Biochemist: The target is a MurR/RpiR family transcriptional regulator from Bacillota, with this sequence: MSILEQLKDIDHFSESEKHIIHYLLNAPETILDFSVKDLAKVCYTSPSTVTRLVNKLNNNKGFNHFKATFFSEITHMNHLKEEQISITSNETAFSIINKVATLEIEAIEKTKESMNYETLAKVSYLLNTAKQIEFFGFDNNLHLVKSSLNRMLALGKQVIIHDSTNAQYYQALTSTKDCVALIVSRTGENRKLIDLMKLLKERNVPIITLTPNKQSSIGKLSNYFIPVVNDLNLEIVGNILFDTSLQYILNILCGILFAKNYEANHEILSTYSKSFDYIY

The starting design is a 91-residue minibinder: MRLRKNFLALEAEESEGGTVSVEALVEDGGRRRRVKLSFKASPDAFQELDVSPNLRAVAVRSKSGRYYVLIRDKSIPDEKVRRWAALFAEL

The predicted pose of the binder on its target:
Amino acid sequence: MSILEQLKDIDHFSESEKHIIHYLLNAPETILDFSVKDLAKVCYTSPSTVTRLVNKLNNNKGFNHFKATFFSEITHMNHLKEEQISITSNETAFSIINKVATLEIEAIEKTKESMNYETLAKVSYLLNTAKQIEFFGFDNNLHLVKSSLNRMLALGKQVIIHDSTNAQYYQALTSTKDCVALIVSRTGENRKLIDLMKLLKERNVPIITLTPNKQSSIGKLSNYFIPVVNDLNLEIVGNILFDTSLQYILNILCGILFAKNYEANHEILSTYSKSFDYIY
Amino acid sequence: MRLRKNFLALEAEESEGGTVSVEALVEDGGRRRRVKLSFKASPDAFQELDVSPNLRAVAVRSKSGRYYVLIRDKSIPDEKVRRWAALFAEL
């Protein structure tokens, strides 16, 4: 049984052991230079605790054997994950089909797992009750959100989407506290969005951000934060992860808004379908 | 989990005919690419492998007869990598 397989049931380990395991799972290659004492020091535990855990996991083969074995297992696991999602030169169409499916499924699952239901309820309440929903975002993000935000029009919401940077600045300057701002940023560091958010905050406009990192400049400025899955180190793959996660979040928000006013929203959609269908 | 790409340690597979190989996805000069490293099985514990101007590799034959390939960025000192390779040689 590999060391990583033994760690799958983490609940069988003491709190001290869990702390050591958590450190090791995130450790860089410099762990290969650690003594038992070095590992114990960084984990705020005793050398004997480390030795007992290590020997339990590798059948008493010692710390040097453990370090090499465990690092190789982690490298192999990460390499397999990378192979499943990275698109490189000379990929076949069948390989790309499978990798794209794996990426989109992972994006949806990670987005679902990261949902804070309390935040989602507050965001949904704001979107449902605000006088106006105001979108701020640029380039690809602007295009991705248009269909979802226009669907909120079909749900009876007043939605503003401006294509031009200047129009978004004027919208921020004229917004009011009974509106809600929806900010989308892939990096969380777009300077134009940061400037827009400062204008919105001066006017006490509630700000919802869809961005990967709460600790980013944009994440820190938000009133409500919904994490979007992303990987900035994987150019094309990162785009697939982010776009899929963003669209899934918007679909969730639209679904909640539809359910909140089911009878009225159903009537609007039914009237639109009858009014604009081709009949001939 | 974030990947650090400065150093990899992968178990390699020996095929019939005594060729040992491993395929790895590496970051080389800021670009991701797949490399295949092959070498002849040998009783020597260490064999240097060519990869690229920015990457170095060493094949390690362990006491149990298994092979590991350590791939690293050239910025990692050779002395560190020799010390680390010795750990894998004892497996």

Where on the target does it sit?

Structural biologist: On a mostly helical surface, running from the target's E29, L32 and D33, across A68, F71 and T75, to H79 and the acidic pair E82 and E83. The binder covers it with several strands and a helix. Every structure and binding outcome here is computed, and none comes from an experiment.

Biochemist: What does R32V do, in the binder's fourth strand?

Structural biologist: It is expected to bind about as well as the starting design, which remains the incumbent, our best so far. R32 forms a salt bridge with the target's E82, while valine makes no lasting contact. The contacts don't explain why that loss is tolerated.

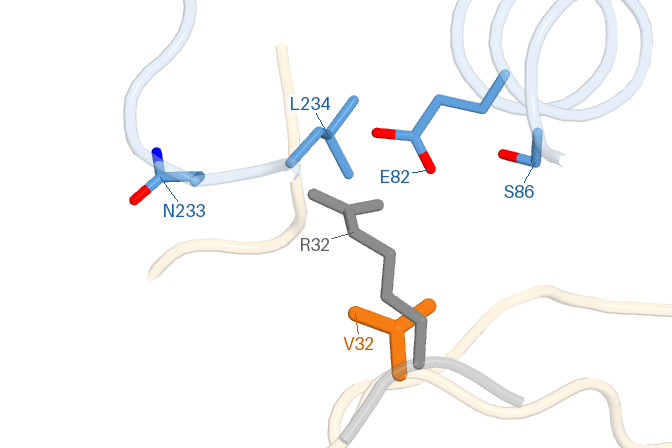
R32V near target residues E82, S86, N233 and L234, with the old side chain gray, the new one orange and the target's residues blue. The close-ups each come from a single predicted structure, whose polar contacts are dashed; the text goes by what most predictions agree on, which may be fewer bonds.

Biochemist: And L25F, in the third strand?

Structural biologist: That design is expected to be a stronger binder and becomes the incumbent. Leucine rests against the target's E82 and has a backbone hydrogen bond to H79. Phenylalanine instead lies across H79, E82 and E83. Its broad ring probably covers enough surface to offset a drawback: the binder's E23 now sits near the target's E83, also negative.

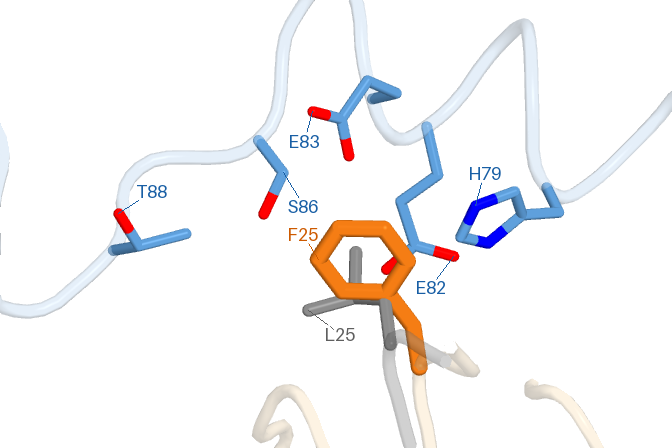
L25F with target residues H79, E82, E83, S86 and T88.

Biochemist: What about F25V at that position?

Structural biologist: A weaker binder is expected, so F25 stays. Valine touches the target's T88 in place of H79, E82 and E83. The binder's L10 picks up contact with H79, but that apparently cannot replace the ring.

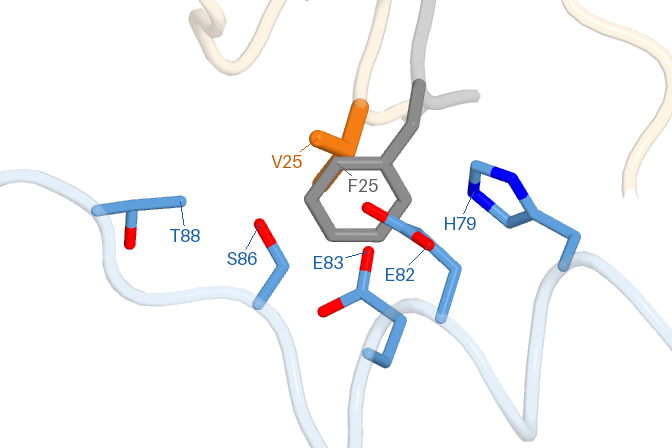
F25V with target residues H79, E82, E83, S86 and T88.

Biochemist: How does F25Y compare?

Structural biologist: Predicted binding is essentially unchanged, and the incumbent stands. Tyrosine keeps the packing against the target's H79 and E82, reaches S86 and hydrogen-bonds to E83. Meanwhile the binder's R34 loses its salt bridge to E83, so gain and loss may cancel.

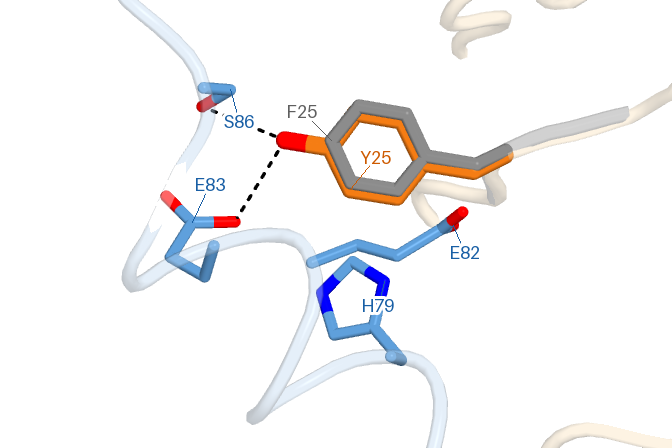
F25Y with target residues H79, E82, E83 and S86, the old binder laid onto the new pose.

Biochemist: What happens with R2K+A9L+R83M+F88Y?

Structural biologist: This is expected to be a much weaker binder, and none of it is kept. In the binder's helix, M83 gives up a salt bridge to the target's D33, while Y88 stays against A68 and adds a hydrogen bond to its backbone. In the first strand, L9 touches the target's F71 and S72 but lacks alanine's backbone hydrogen bond to T75. Loop residue K2 loses a glancing contact with the target's N233. Contacts around the target's H79 also rearrange, so no single mutation can take the blame.

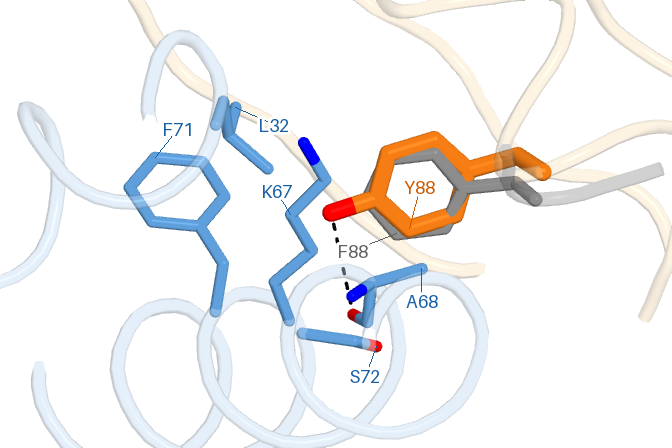
F88Y with target residues L32, K67, A68, F71 and S72.

Biochemist: And F25K?

Structural biologist: Lysine is expected to make a weaker binder, leaving the incumbent in place. A positive charge might seem suited to the target's E82 and E83, but no salt bridge appears. The pose shifts, and the ring's packing gives way to just a backbone hydrogen bond with the target's H79.

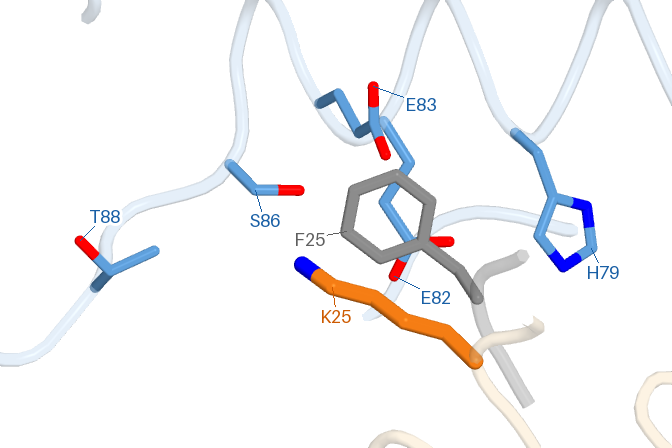
F25K with target residues H79, E82, E83, S86 and T88.

Biochemist: What does W84Y do in the binder's helix?

Structural biologist: It is expected to give a stronger binder, and the incumbent now carries L25F+W84Y. Either ring lies against the target's L32 and D33 and hydrogen-bonds to D33, so the local contacts don't explain the gain. The pose does move, with the binder's L3 reaching the target's E29 and the binder's L87 leaving L32. Perhaps the smaller ring lets the binder settle differently.

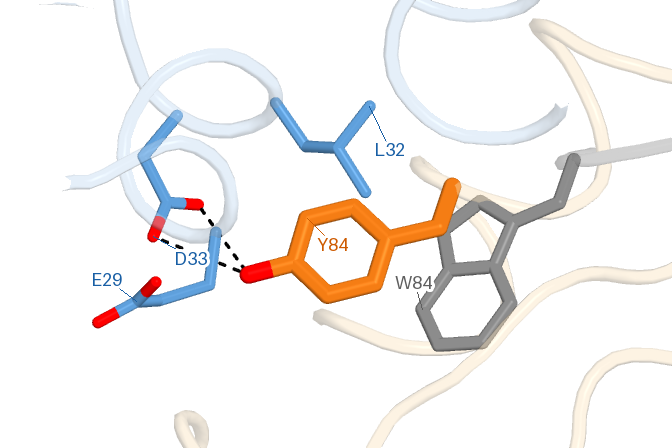
W84Y with target residues E29, L32 and D33.

Biochemist: How about R4M+A9N+Y84F+L87T?

Structural biologist: A far weaker binder is expected, and the set is dropped. In the incumbent, R4 meets the target's E29, A9 meets F71, Y84 meets L32 and D33, and L87 meets N64 and K67. The mutant cannot be placed reliably, so its contacts are unknown. Phenylalanine lacks tyrosine's hydrogen-bonding hydroxyl, but that is only one possible cause.

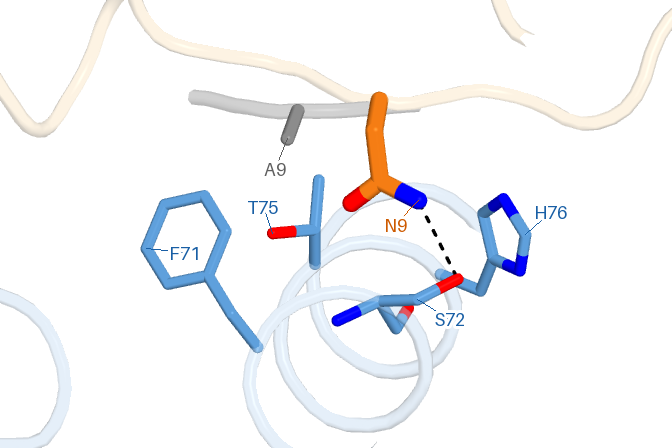
A9N with target residues F71, S72, T75 and H76.

Biochemist: And E27R, in the third strand?

Structural biologist: That design is expected to be a weaker binder, so E27 is retained. Glutamate has no persistent partner on the target, and arginine only grazes the target's N233. These contacts offer no clear reason for the decline.

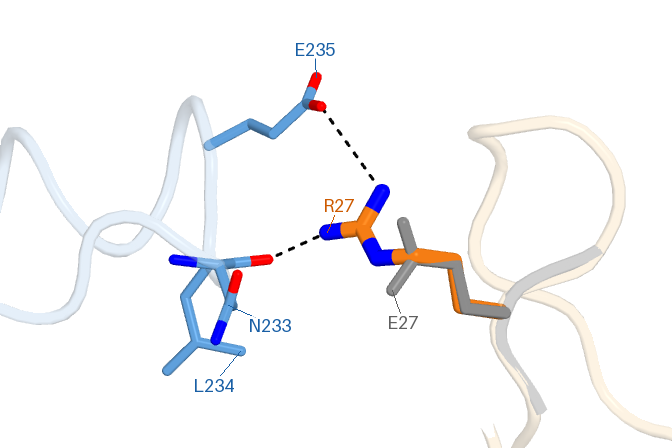
E27R with target residues N233, L234 and E235, the old binder laid onto the new pose.

Biochemist: What comes of R32Q?

Structural biologist: It is expected to be a much weaker binder and is set aside. Here R32 lies against the target's E82 and N233 and forms a salt bridge with E82. Glutamine holds none of this, and the binder's F25 also loses the target's H79 and E83. Since valine is tolerated in the starting design, either arginine matters more alongside F25 and Y84, or glutamine is particularly unsuitable.

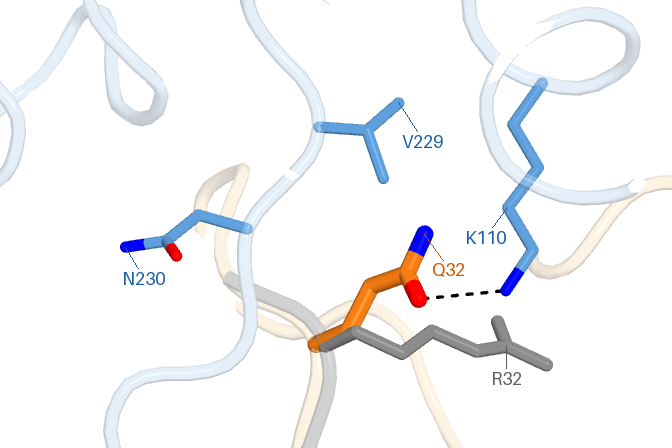
R32Q with target residues K110, V229 and N230, the old binder laid onto the new pose.

Biochemist: What about L3V+G30S+R34Y+Y68R?

Structural biologist: Together they are expected to make a far weaker binder, so the incumbent holds. Beforehand, the binder's L3 touches the target's E29, R34 pairs with E83, Y68 brushes S72, and G30 has no stable contact. Afterward there is no dependable pose. Removing the charge at R34 may contribute, but its effect is not isolated.

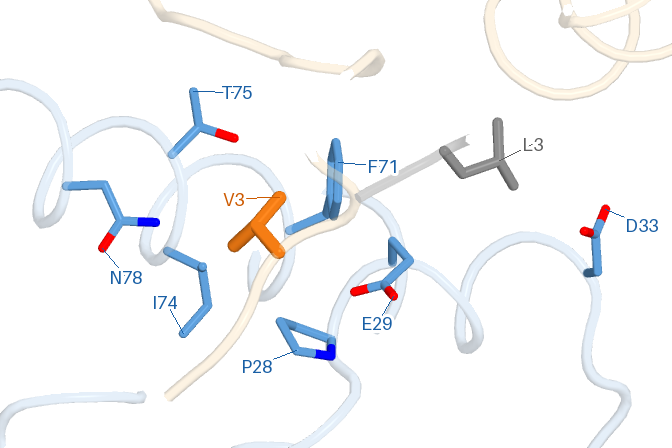
L3V with target residues including E29, F71 and I74, the variant laid onto the earlier design's pose.

Biochemist: And L91Y, at the binder's C-terminus?

Structural biologist: The expectation is a much weaker binder, and leucine stays. L91 nestles against the target's H65 and A68, whereas tyrosine keeps only H65. At the other end of the chain, the binder's L3 moves from the target's E29 to I74, and its K5 reaches N233. The larger ring may fit poorly and disturb how the binder sits.

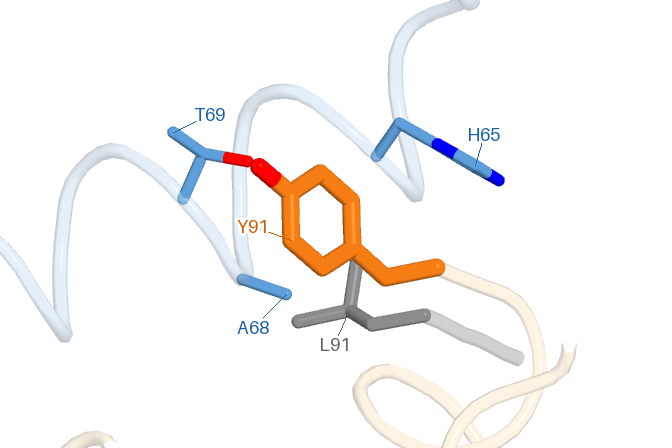
L91Y with target residues H65, A68 and T69.

Biochemist: How does F25D fare?

Structural biologist: Aspartate is expected to give a far weaker binder and is not adopted. In this incumbent, F25 spans the target's H79, E82, E83 and S86. D25 hydrogen-bonds to H79 and still touches E82, but places a negative charge beside that glutamate. Repulsion probably compounds the lost coverage.

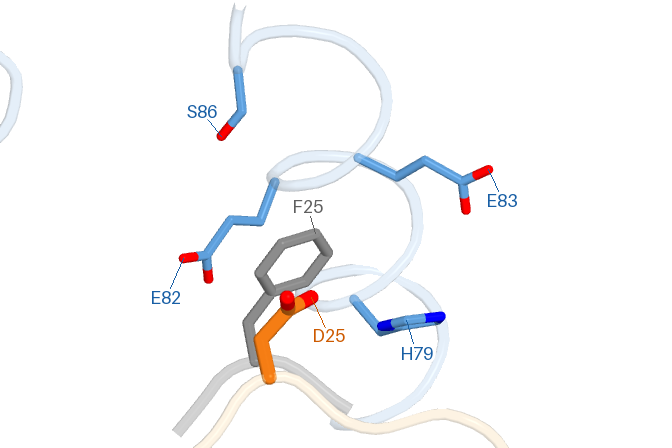
F25D with target residues H79, E82, E83 and S86.

Biochemist: What happens with F7L+L10R+Y68W+Y84W?

Structural biologist: This design is expected to be a stronger binder and takes over as incumbent. In the first strand, R10 keeps leucine's contact with the target's T75, lies against H79, and hydrogen-bonds to H76 and H79. In the seventh strand, W68 turns a faint touch on the target's S72 into a hydrogen bond. L7 keeps the target's F71 but loses L32, and the restored W84 makes the same contacts as tyrosine. The binder's L3 leaves the target's E29. The new hydrogen bonds plausibly drive the gain, though the mutations can only be judged together.

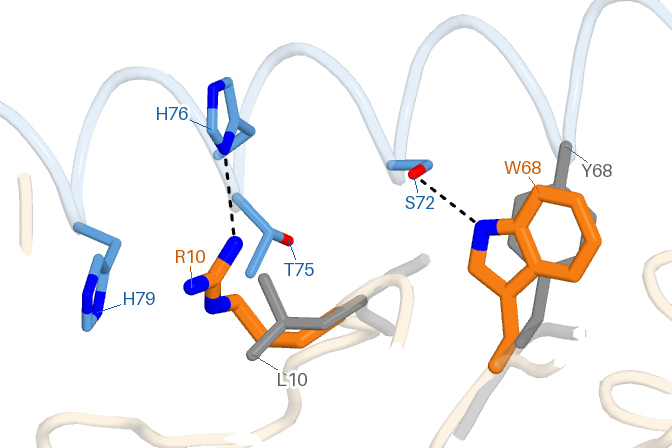
L10R+Y68W with target residues S72, T75, H76 and H79.

Biochemist: And A9P+E23P+F25L+W68F?

Structural biologist: A much weaker binder is expected, so nothing carries forward. L25 retains only the target's E82 from the ring's patch, and F68 cannot hydrogen-bond to S72. P9 keeps the backbone bond to the target's T75 but loses F71, while P23 touches H79 and removes the like charge near E83. The binder also loses L7's contact with F71, R10's bond to H76 and R32's salt bridge. Prolines often distort strands, which could explain such widespread losses.

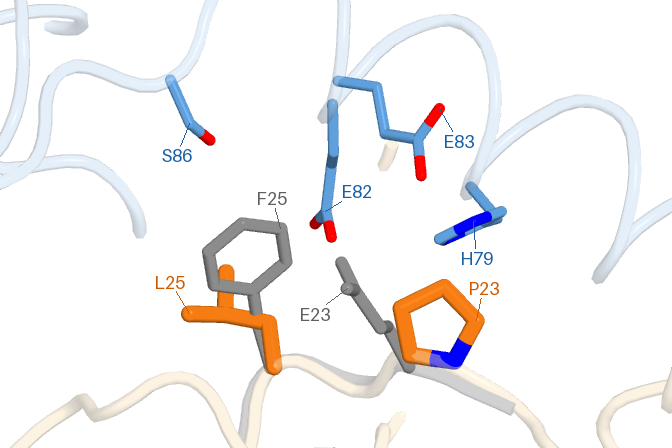
F25L+E23P with target residues H79, E82, E83 and S86, the old binder laid onto the new pose.

Biochemist: What does F88I do in the helix?

Structural biologist: It is expected to be a weaker binder, so F88 remains. Both side chains sit against the target's A68, and the binder's L91 even gains contact with T69. The contacts leave this unexplained, although a flat ring may cover the small alanine better than a branched chain does.

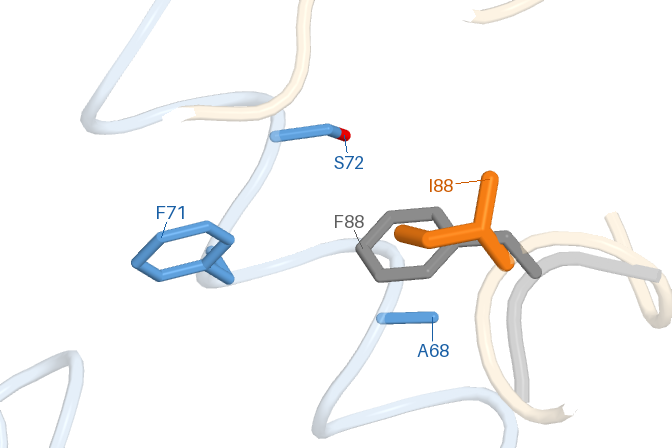
F88I with target residues A68, F71 and S72.

Biochemist: Which design comes out best overall?

Structural biologist: The one carrying F7L+L10R+L25F+Y68W, with position 84 back at tryptophan. It is expected to be a much stronger binder than the start, and its interface is predicted with confidence. Its sequence is: MRLRKNLLAREAEESEGGTVSVEAFVEDGGRRRRVKLSFKASPDAFQELDVSPNLRAVAVRSKSGRYWVLIRDKSIPDEKVRRWAALFAEL

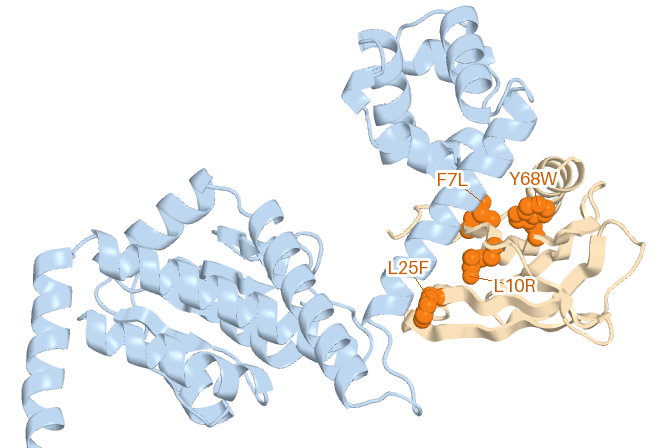
The whole final complex, with the target pale blue, the binder pale orange and the side chains that differ from the start as orange spheres.

Biochemist: So what does this target want from a binder?

Structural biologist: The predictions most clearly favor an aromatic ring, phenylalanine or tyrosine, at binder position 25, over the target's H79, E82 and E83. Beside it, the binder's R32 and R34 pair with those glutamates, though the need for R32 may depend on context. Along the target's F71 to H79, the favored design has hydrophobic L7 and L8, a small A9, and hydrogen-bonding R10 and W68, with L7, R10 and W68 supported only as part of a set. The binder's helix offers a hydrogen-bonding aromatic at 84 to the target's L32 and D33, while F88 and the terminal L91 cover the target's A68.

The predictions disfavor aliphatic or charged residues at binder position 25, especially aspartate, as well as arginine at 27, glutamine at 32, isoleucine at 88 and tyrosine at 91. Strand prolines and removal of the binder's R34 or R83 also deserve caution, though they appear only in combined mutations.